Interviewer: We start with a 72-residue minibinder and its target, a helix-turn-helix domain-containing protein from Propionibacteriaceae.

The target sequence is: MSTTTTTLRSLGADRDAHWVLATPFRAHLRHLSRSTGVPWRALALAAGVEPTLVRALLHGRGGRPLKRLHPEAARRLLELTPRSVEGLRHRRVVAGEVPRRLRELRSAGVGTEELAAWLQVPQPEVLALLEGPPGCCTELTALLAEALWSARGLEPVAA

The starting binder is: MRIPPENYDKIRKLAEKYFNSPEVFQFLDSLKSMGVSIELETFENAIDDLMKSRGVEEELEKFFKELKELLQ

Modelled complex:
Amino acid sequence: MSTTTTTLRSLGADRDAHWVLATPFRAHLRHLSRSTGVPWRALALAAGVEPTLVRALLHGRGGRPLKRLHPEAARRLLELTPRSVEGLRHRRVVAGEVPRRLRELRSAGVGTEELAAWLQVPQPEVLALLEGPPGCCTELTALLAEALWSARGLEPVAA
Amino acid sequence: MRIPPENYDKIRKLAEKYFNSPEVFQFLDSLKSMGVSIELETFENAIDDLMKSRGVEEELEKFFKELKELLQ
Repeated sequence: MSTTTTTLRSLGADRDAHWVLATPFRAHLRHLSRSTGVPWRALALAAGVEPTLVRALLHGRGGRPLKRLHPEAARRLLELTPRSVEGLRHRRVVAGEVPRRLRELRSAGVGTEELAAWLQVPQPEVLALLEGPPGCCTELTALLAEALWSARGLEPVAA
Repeated sequence: MRIPPENYDKIRKLAEKYFNSPEVFQFLDSLKSMGVSIELETFENAIDDLMKSRGVEEELEKFFKELKELLQ
């Protein structure tokens, strides 16, 4: 089947020829993080971009600035705006893995006060997530919990 | 307000009028290639970051003014 391939192939067919200059996307992420108070790892998760790629974008790889960025990652980062990131503070989602991740963080030595500071919520809300029945939380809370949990090396590696 | 992707060629010609900046041209070419509709404020902040400290404040101001007129 010959494909009407123009649309799909044009978007991702040639990695090196269509990679984009990283500098404005680094600036965009810094602006987002400064203007919203949301840390870069949570922004990466919100955009659906690998946190290791965003770390390389912001801090370099092997001491060298990342010069180029894959267009799909760039597109996803541009979907974030200060307004969309602030909206994460209000959008409700099923808490899912959040209570388990918070318990694992506590077992790893992260106290309730530190969890509350990281999640940007009062301590009673952290306790409610740890002890309450399955429920909802804000999308930002879920992203921040995943970001800290992953950063502390608690994410299981594939067997 | 978002920039419609069909405007990137016009915006590139406008940028060429005011700047000789490969980084600005590469950014616009990338936006066109990706086909994305970028928020105007996001675009303006990125251009400002690329051009800050280059002593082209007047050219930037004129570019942003004409950009907004082009998008009307």

How does the binder sit?

Designer: It uses two helices and the loop between them. On its second helix, Glu23 rests against target Leu21, Phe27 against Pro24 and Phe25, Ser30 against Val20, and Met34 against Pro71 and Ala74. In the loop, Val36 meets target Arg75 and Ile38 meets Leu78. On the third helix, Thr42, Asp49 and Leu50 touch target His28, Ala27 and Thr23, respectively. All structures and binding effects here are computed estimates, untested by experiment.

Interviewer: Is the binder worse after mutating glutamine 26 to glutamate?

Designer: No, it is predicted to bind better. Gln26, on the second helix, only grazes target Leu21, whereas Glu26 forms a salt bridge with target Arg68. Adding an opposite charge with little change in size probably explains the gain. This design becomes the parent sequence, on which further mutations are made.

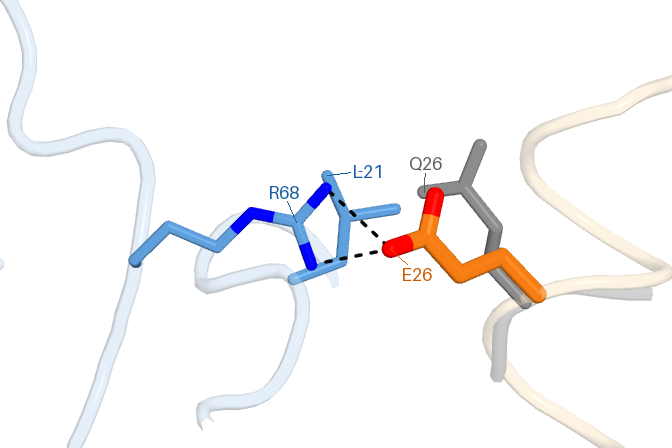
Glutamine 26 to glutamate, with the old side chain in gray, the new in orange, and target Leu21 and Arg68 in blue. Here and below, any dashes link polar atoms that lie close in one sampled model; the text follows the consensus of the predictions, so the two can differ.

Interviewer: Does the design with asparagine 45 to alanine hold the target more tightly?

Designer: Seemingly not; its predicted grip loosens greatly. Asn45, on the third helix, lies against target His31 and hydrogen bonds to it. Alanine's short side chain cannot make that bond and keeps no stable contact, which may account for the loss.

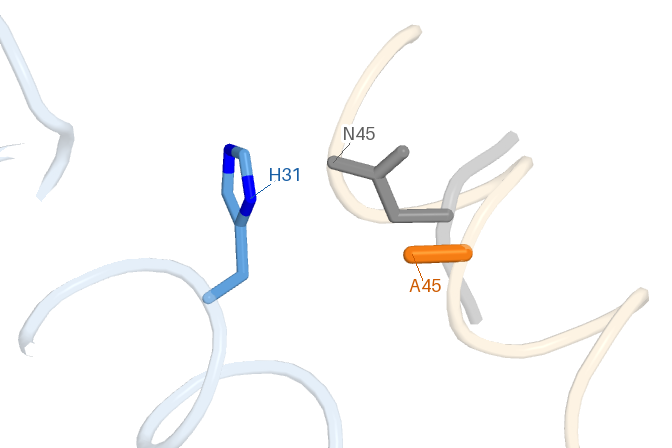
Asparagine 45 to alanine, beside target His31.

Interviewer: What does isoleucine 38 to phenylalanine do to affinity?

Designer: It sharply lowers predicted affinity. Both side chains reach from the loop to target Leu78, so the contacts alone don't explain it. A broad aromatic ring may fit this spot poorly.

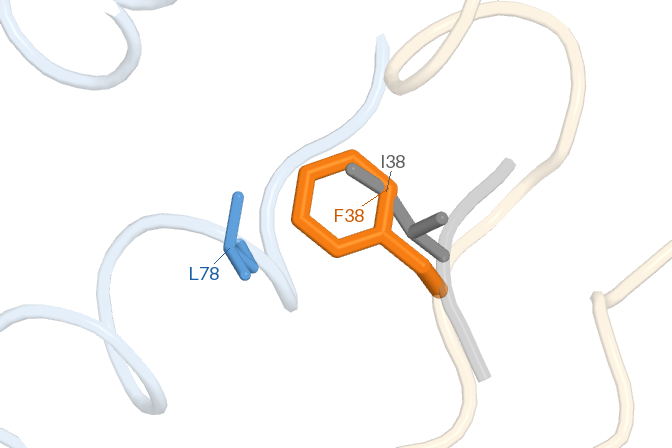
Isoleucine 38 to phenylalanine, beside target Leu78.

Interviewer: In which direction does methionine 34 to valine push binding?

Designer: Far downward, by prediction. In the parent sequence, Met34 spans target Val20, Pro71 and Ala74. With valine, the binder cannot be placed reliably on the target. A short, branched side chain presumably lacks methionine's flexible reach, and it is also less suited to a helix.

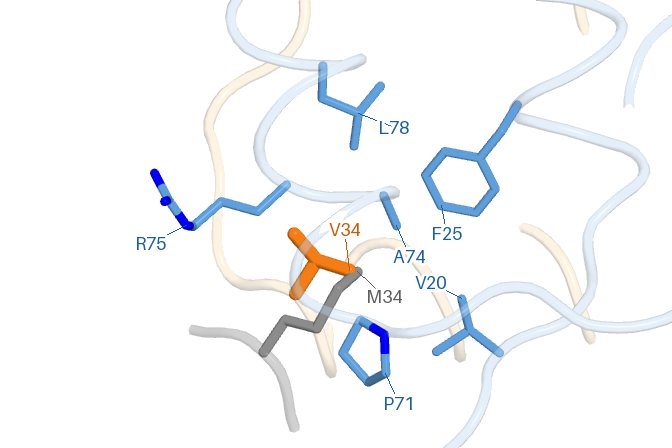
Methionine 34 to valine, with target residues including Val20, Pro71 and Ala74.

Interviewer: Does isoleucine 38 to leucine hurt binding?

Designer: Yes, it is predicted to hurt badly. Leucine still touches target Leu78 and matches isoleucine in size, but branches farther from the backbone. Since phenylalanine also does poorly, I infer that this loop position depends on isoleucine's shape as well as its nonpolar character.

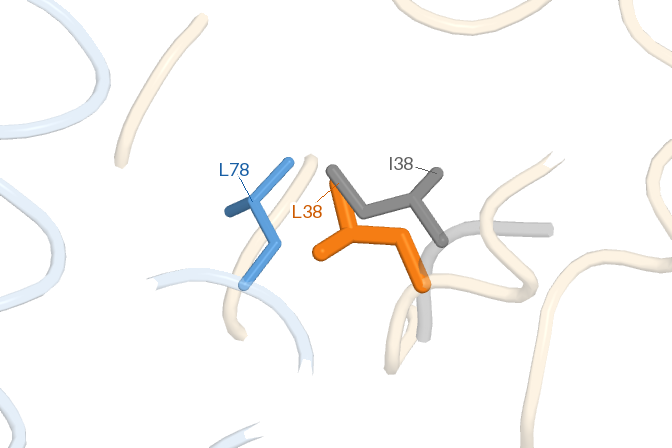
Isoleucine 38 to leucine, beside target Leu78.

Interviewer: Would you expect phenylalanine 27 to methionine to loosen the hold?

Designer: Yes, the modelled hold loosens. Methionine keeps target Pro24 but loses Phe25, and the binder shifts. Binder Met34 trades target Pro71 for Phe25, Val36 trades Arg75 for Leu78, Thr42 picks up Ala27, and Glu23 leaves Leu21. The aromatic ring, lying against two target rings, may help fix the binder's position.

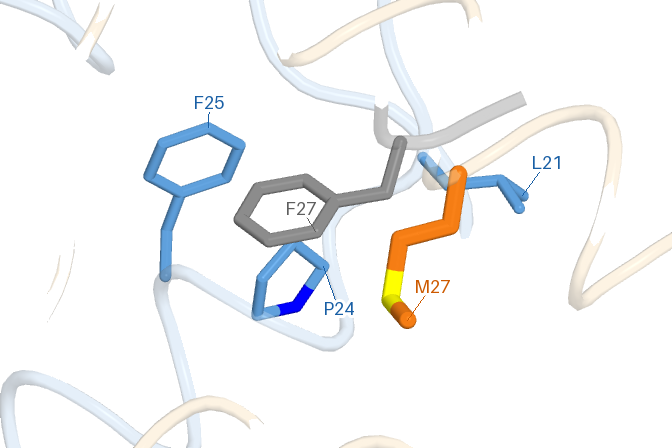
Phenylalanine 27 to methionine, with target Leu21, Pro24 and Phe25.

Interviewer: Is the design with phenylalanine 27 to leucine worse than the parent sequence?

Designer: Yes, it is predicted to bind far worse. No dependable bound arrangement emerges, so I can't describe leucine's contacts. Both replacements are hydrophobic, which suggests that target Pro24 and Phe25 favor a flat aromatic partner in particular.

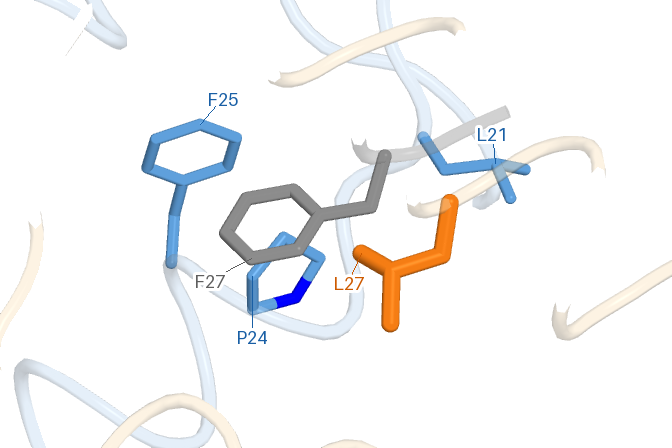
Phenylalanine 27 to leucine, with target Leu21, Pro24 and Phe25.

Interviewer: Does leucine 50 to isoleucine give a tighter grip?

Designer: Seemingly not; the computed grip is much looser. In the parent sequence, Leu50 touches target Thr23 and Pro24. Isoleucine keeps only Pro24, although binder Glu26 gains contact with target Leu21. Branching next to the backbone may keep it from covering both residues from the third helix.

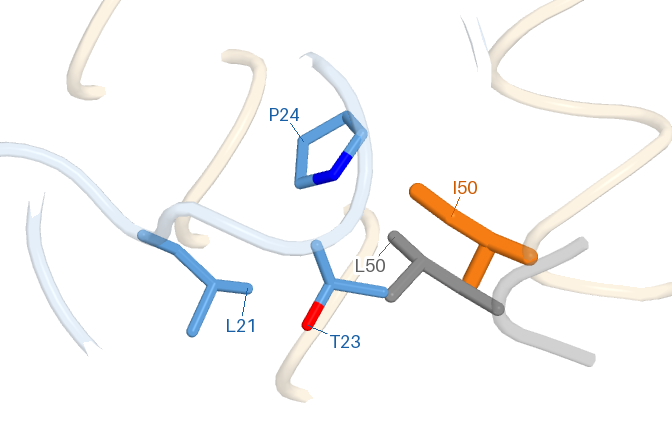
Leucine 50 to isoleucine, with target Leu21, Thr23 and Pro24.

Interviewer: What happens to affinity with threonine 42 to histidine?

Designer: Predicted affinity falls steeply. Either residue lies against target His28, but with histidine, binder Met34 loses target Ala74. The larger ring may disturb the fit beyond its own position.

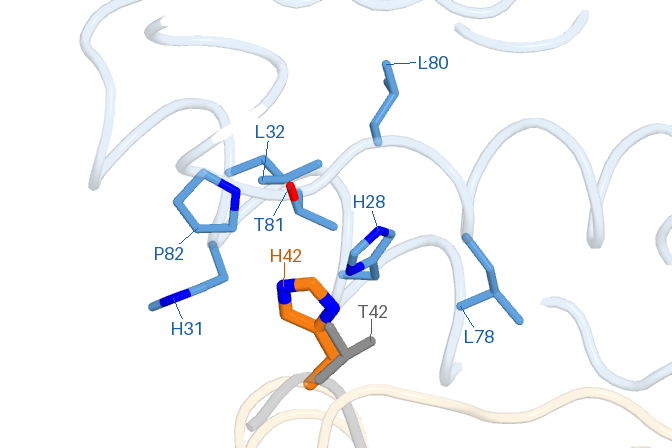
Threonine 42 to histidine, with target residues including His28, His31 and Leu78.

Interviewer: Which way does glutamate 26 to arginine move binding?

Designer: Strongly downward in the predictions. The salt bridge to target Arg68 disappears, and the new arginine only brushes target Leu21. It also brings a positive charge near another. Glutamate, glutamine and arginine together point to a preference for negative charge here.

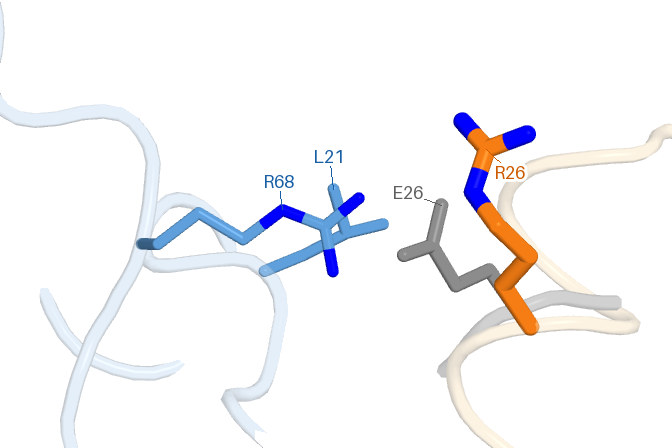
Glutamate 26 to arginine, with target Leu21 and Arg68.

Interviewer: Does leucine 50 to valine harm binding?

Designer: Yes, the predicted harm is large. Valine keeps target Thr23 but loses Pro24. Binder Met34 exchanges target Val20 and Pro71 for Phe25, and binder Glu41 picks up target His31. Like isoleucine, valine covers only part of leucine's patch, supporting the idea that reach and branching matter.

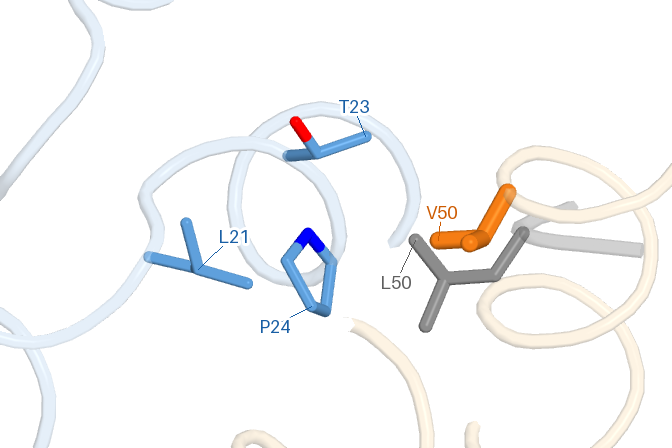
Leucine 50 to valine, with target Leu21, Thr23 and Pro24.

Interviewer: Would you expect glutamate 23 to tryptophan to weaken the hold?

Designer: Yes, it is expected to weaken. Tryptophan touches target Leu21 as glutamate does, while binder Asn45 no longer nestles against target His31. The added bulk finds no new partner and may unsettle the interface elsewhere.

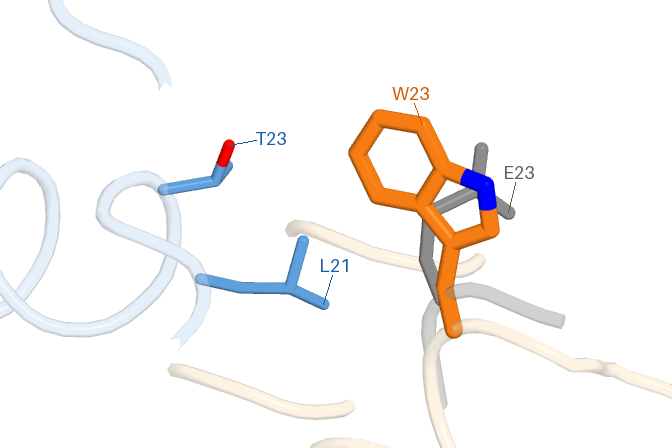
Glutamate 23 to tryptophan, with target Leu21 and Thr23.

Interviewer: Is the binder worse after valine 36 to isoleucine?

Designer: Yes, its modelled binding is much worse. Isoleucine keeps target Arg75 and adds Leu78, but nearby binder Met34 loses target Ala74. Extra bulk in the loop may crowd the fit, so an added contact need not help.

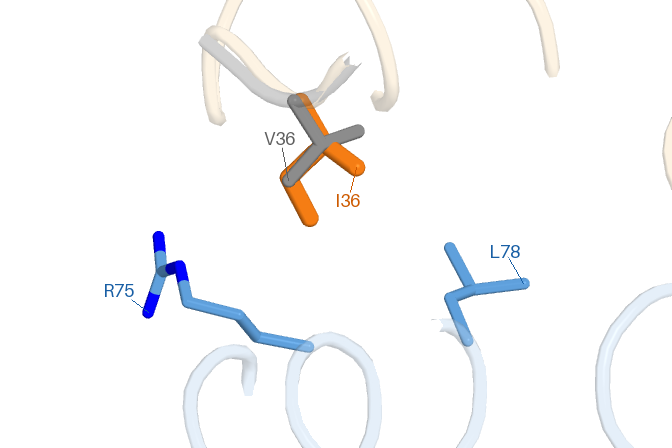
Valine 36 to isoleucine, with target Arg75 and Leu78.

Interviewer: Does the design with aspartate 49 to threonine hold on more tightly?

Designer: Seemingly yes; predicted binding improves. Both residues sit against target Ala27, whose methyl group plausibly suits uncharged threonine better than a carboxylate. Binder Glu26 also gains contact with target Leu21. Meanwhile, binder Asn45 loses its hydrogen bond and packing with target His31, so that pairing seems dispensable here, despite the earlier alanine result. This becomes the parent sequence, carrying Glu26 and Thr49.

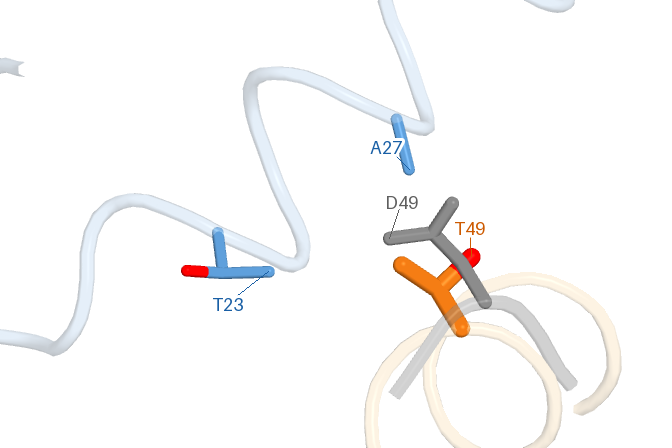
Aspartate 49 to threonine, with target Thr23 and Ala27.

Interviewer: What does glutamate 23 to leucine do to affinity?

Designer: Nothing meaningful; predicted affinity holds steady. Leucine keeps the contact with target Leu21. Charge seems unimportant at this position, and tryptophan's problem is more likely its size. The parent sequence keeps Glu23.

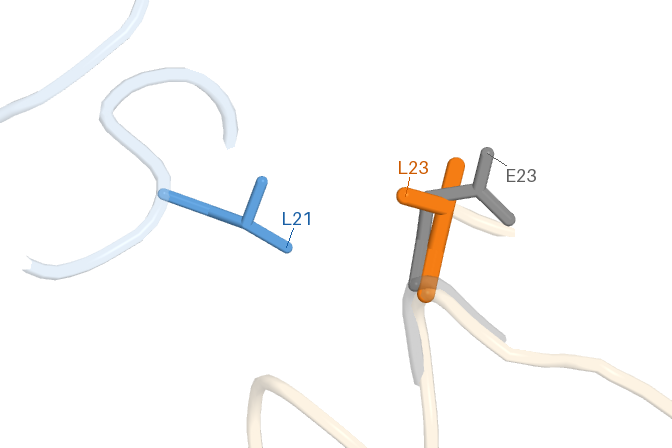
Glutamate 23 to leucine, beside target Leu21.

Interviewer: In which direction does glutamate 41 to aspartate push binding?

Designer: Nowhere much; computed binding stays put. In the current parent sequence, Glu41 on the third helix hydrogen bonds to target His31. The shorter aspartate makes no lasting contact, suggesting that this bond contributes little. Glu41 stays.

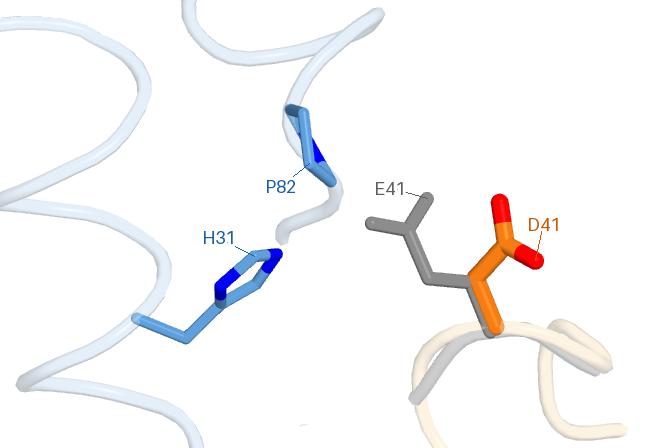
Glutamate 41 to aspartate, with target His31 and Pro82.

Interviewer: Does valine 36 to alanine hurt binding?

Designer: No, predicted binding is essentially unchanged. Alanine gives up target Arg75 and only skims Leu78, while binder Met34 loses target Val20. This position appears to tolerate shrinking better than growing, though the isoleucine design has a different parent sequence. Val36 is retained.

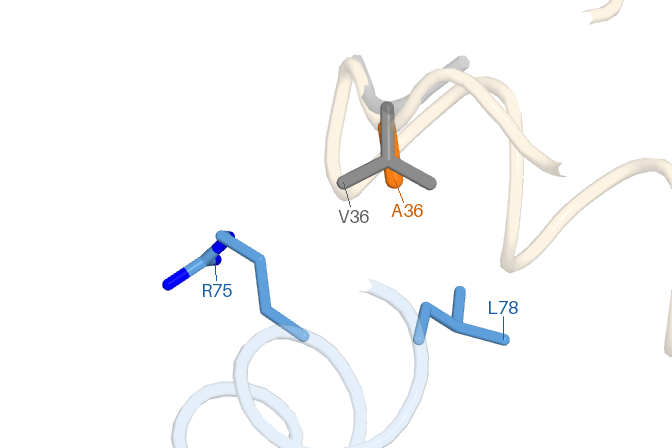
Valine 36 to alanine, with target Arg75 and Leu78.

Interviewer: Which design is best overall?

Designer: The one combining glutamine 26 to glutamate with aspartate 49 to threonine. It is predicted to bind far better than the starting design, and its interface is modelled with confidence.

Its sequence is: MRIPPENYDKIRKLAEKYFNSPEVFEFLDSLKSMGVSIELETFENAIDTLMKSRGVEEELEKFFKELKELLQ

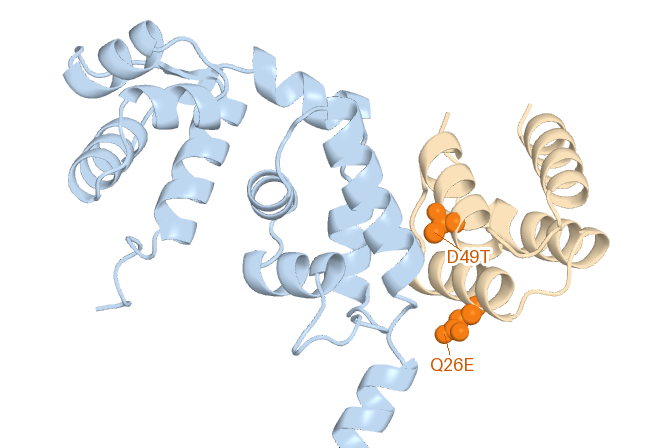
The final complex, with the target in pale blue, the binder in pale orange, and binder Glu26 and Thr49 as orange spheres.

Interviewer: What does this target want from a binder?

Designer: The predictions favor closely fitted nonpolar side chains: aromatic Phe27 against target Pro24 and Phe25, long Met34 across Val20, Pro71 and Ala74, Ile38 against Leu78, and Leu50 over Thr23 and Pro24. Around them, they favor a negative charge at binder position 26 facing target Arg68, and compact threonines at 42 and 49 facing target His28 and Ala27. Asparagine is preferred to alanine at 45, though the reason is uncertain.

The predictions leave room in the binder for leucine at 23, alanine at 36 or aspartate at 41. They argue against positive charge at 26, bulky rings at 23, 38 or 42, a larger residue at 36, and even seemingly conservative hydrophobic swaps at 27, 34, 38 and 50.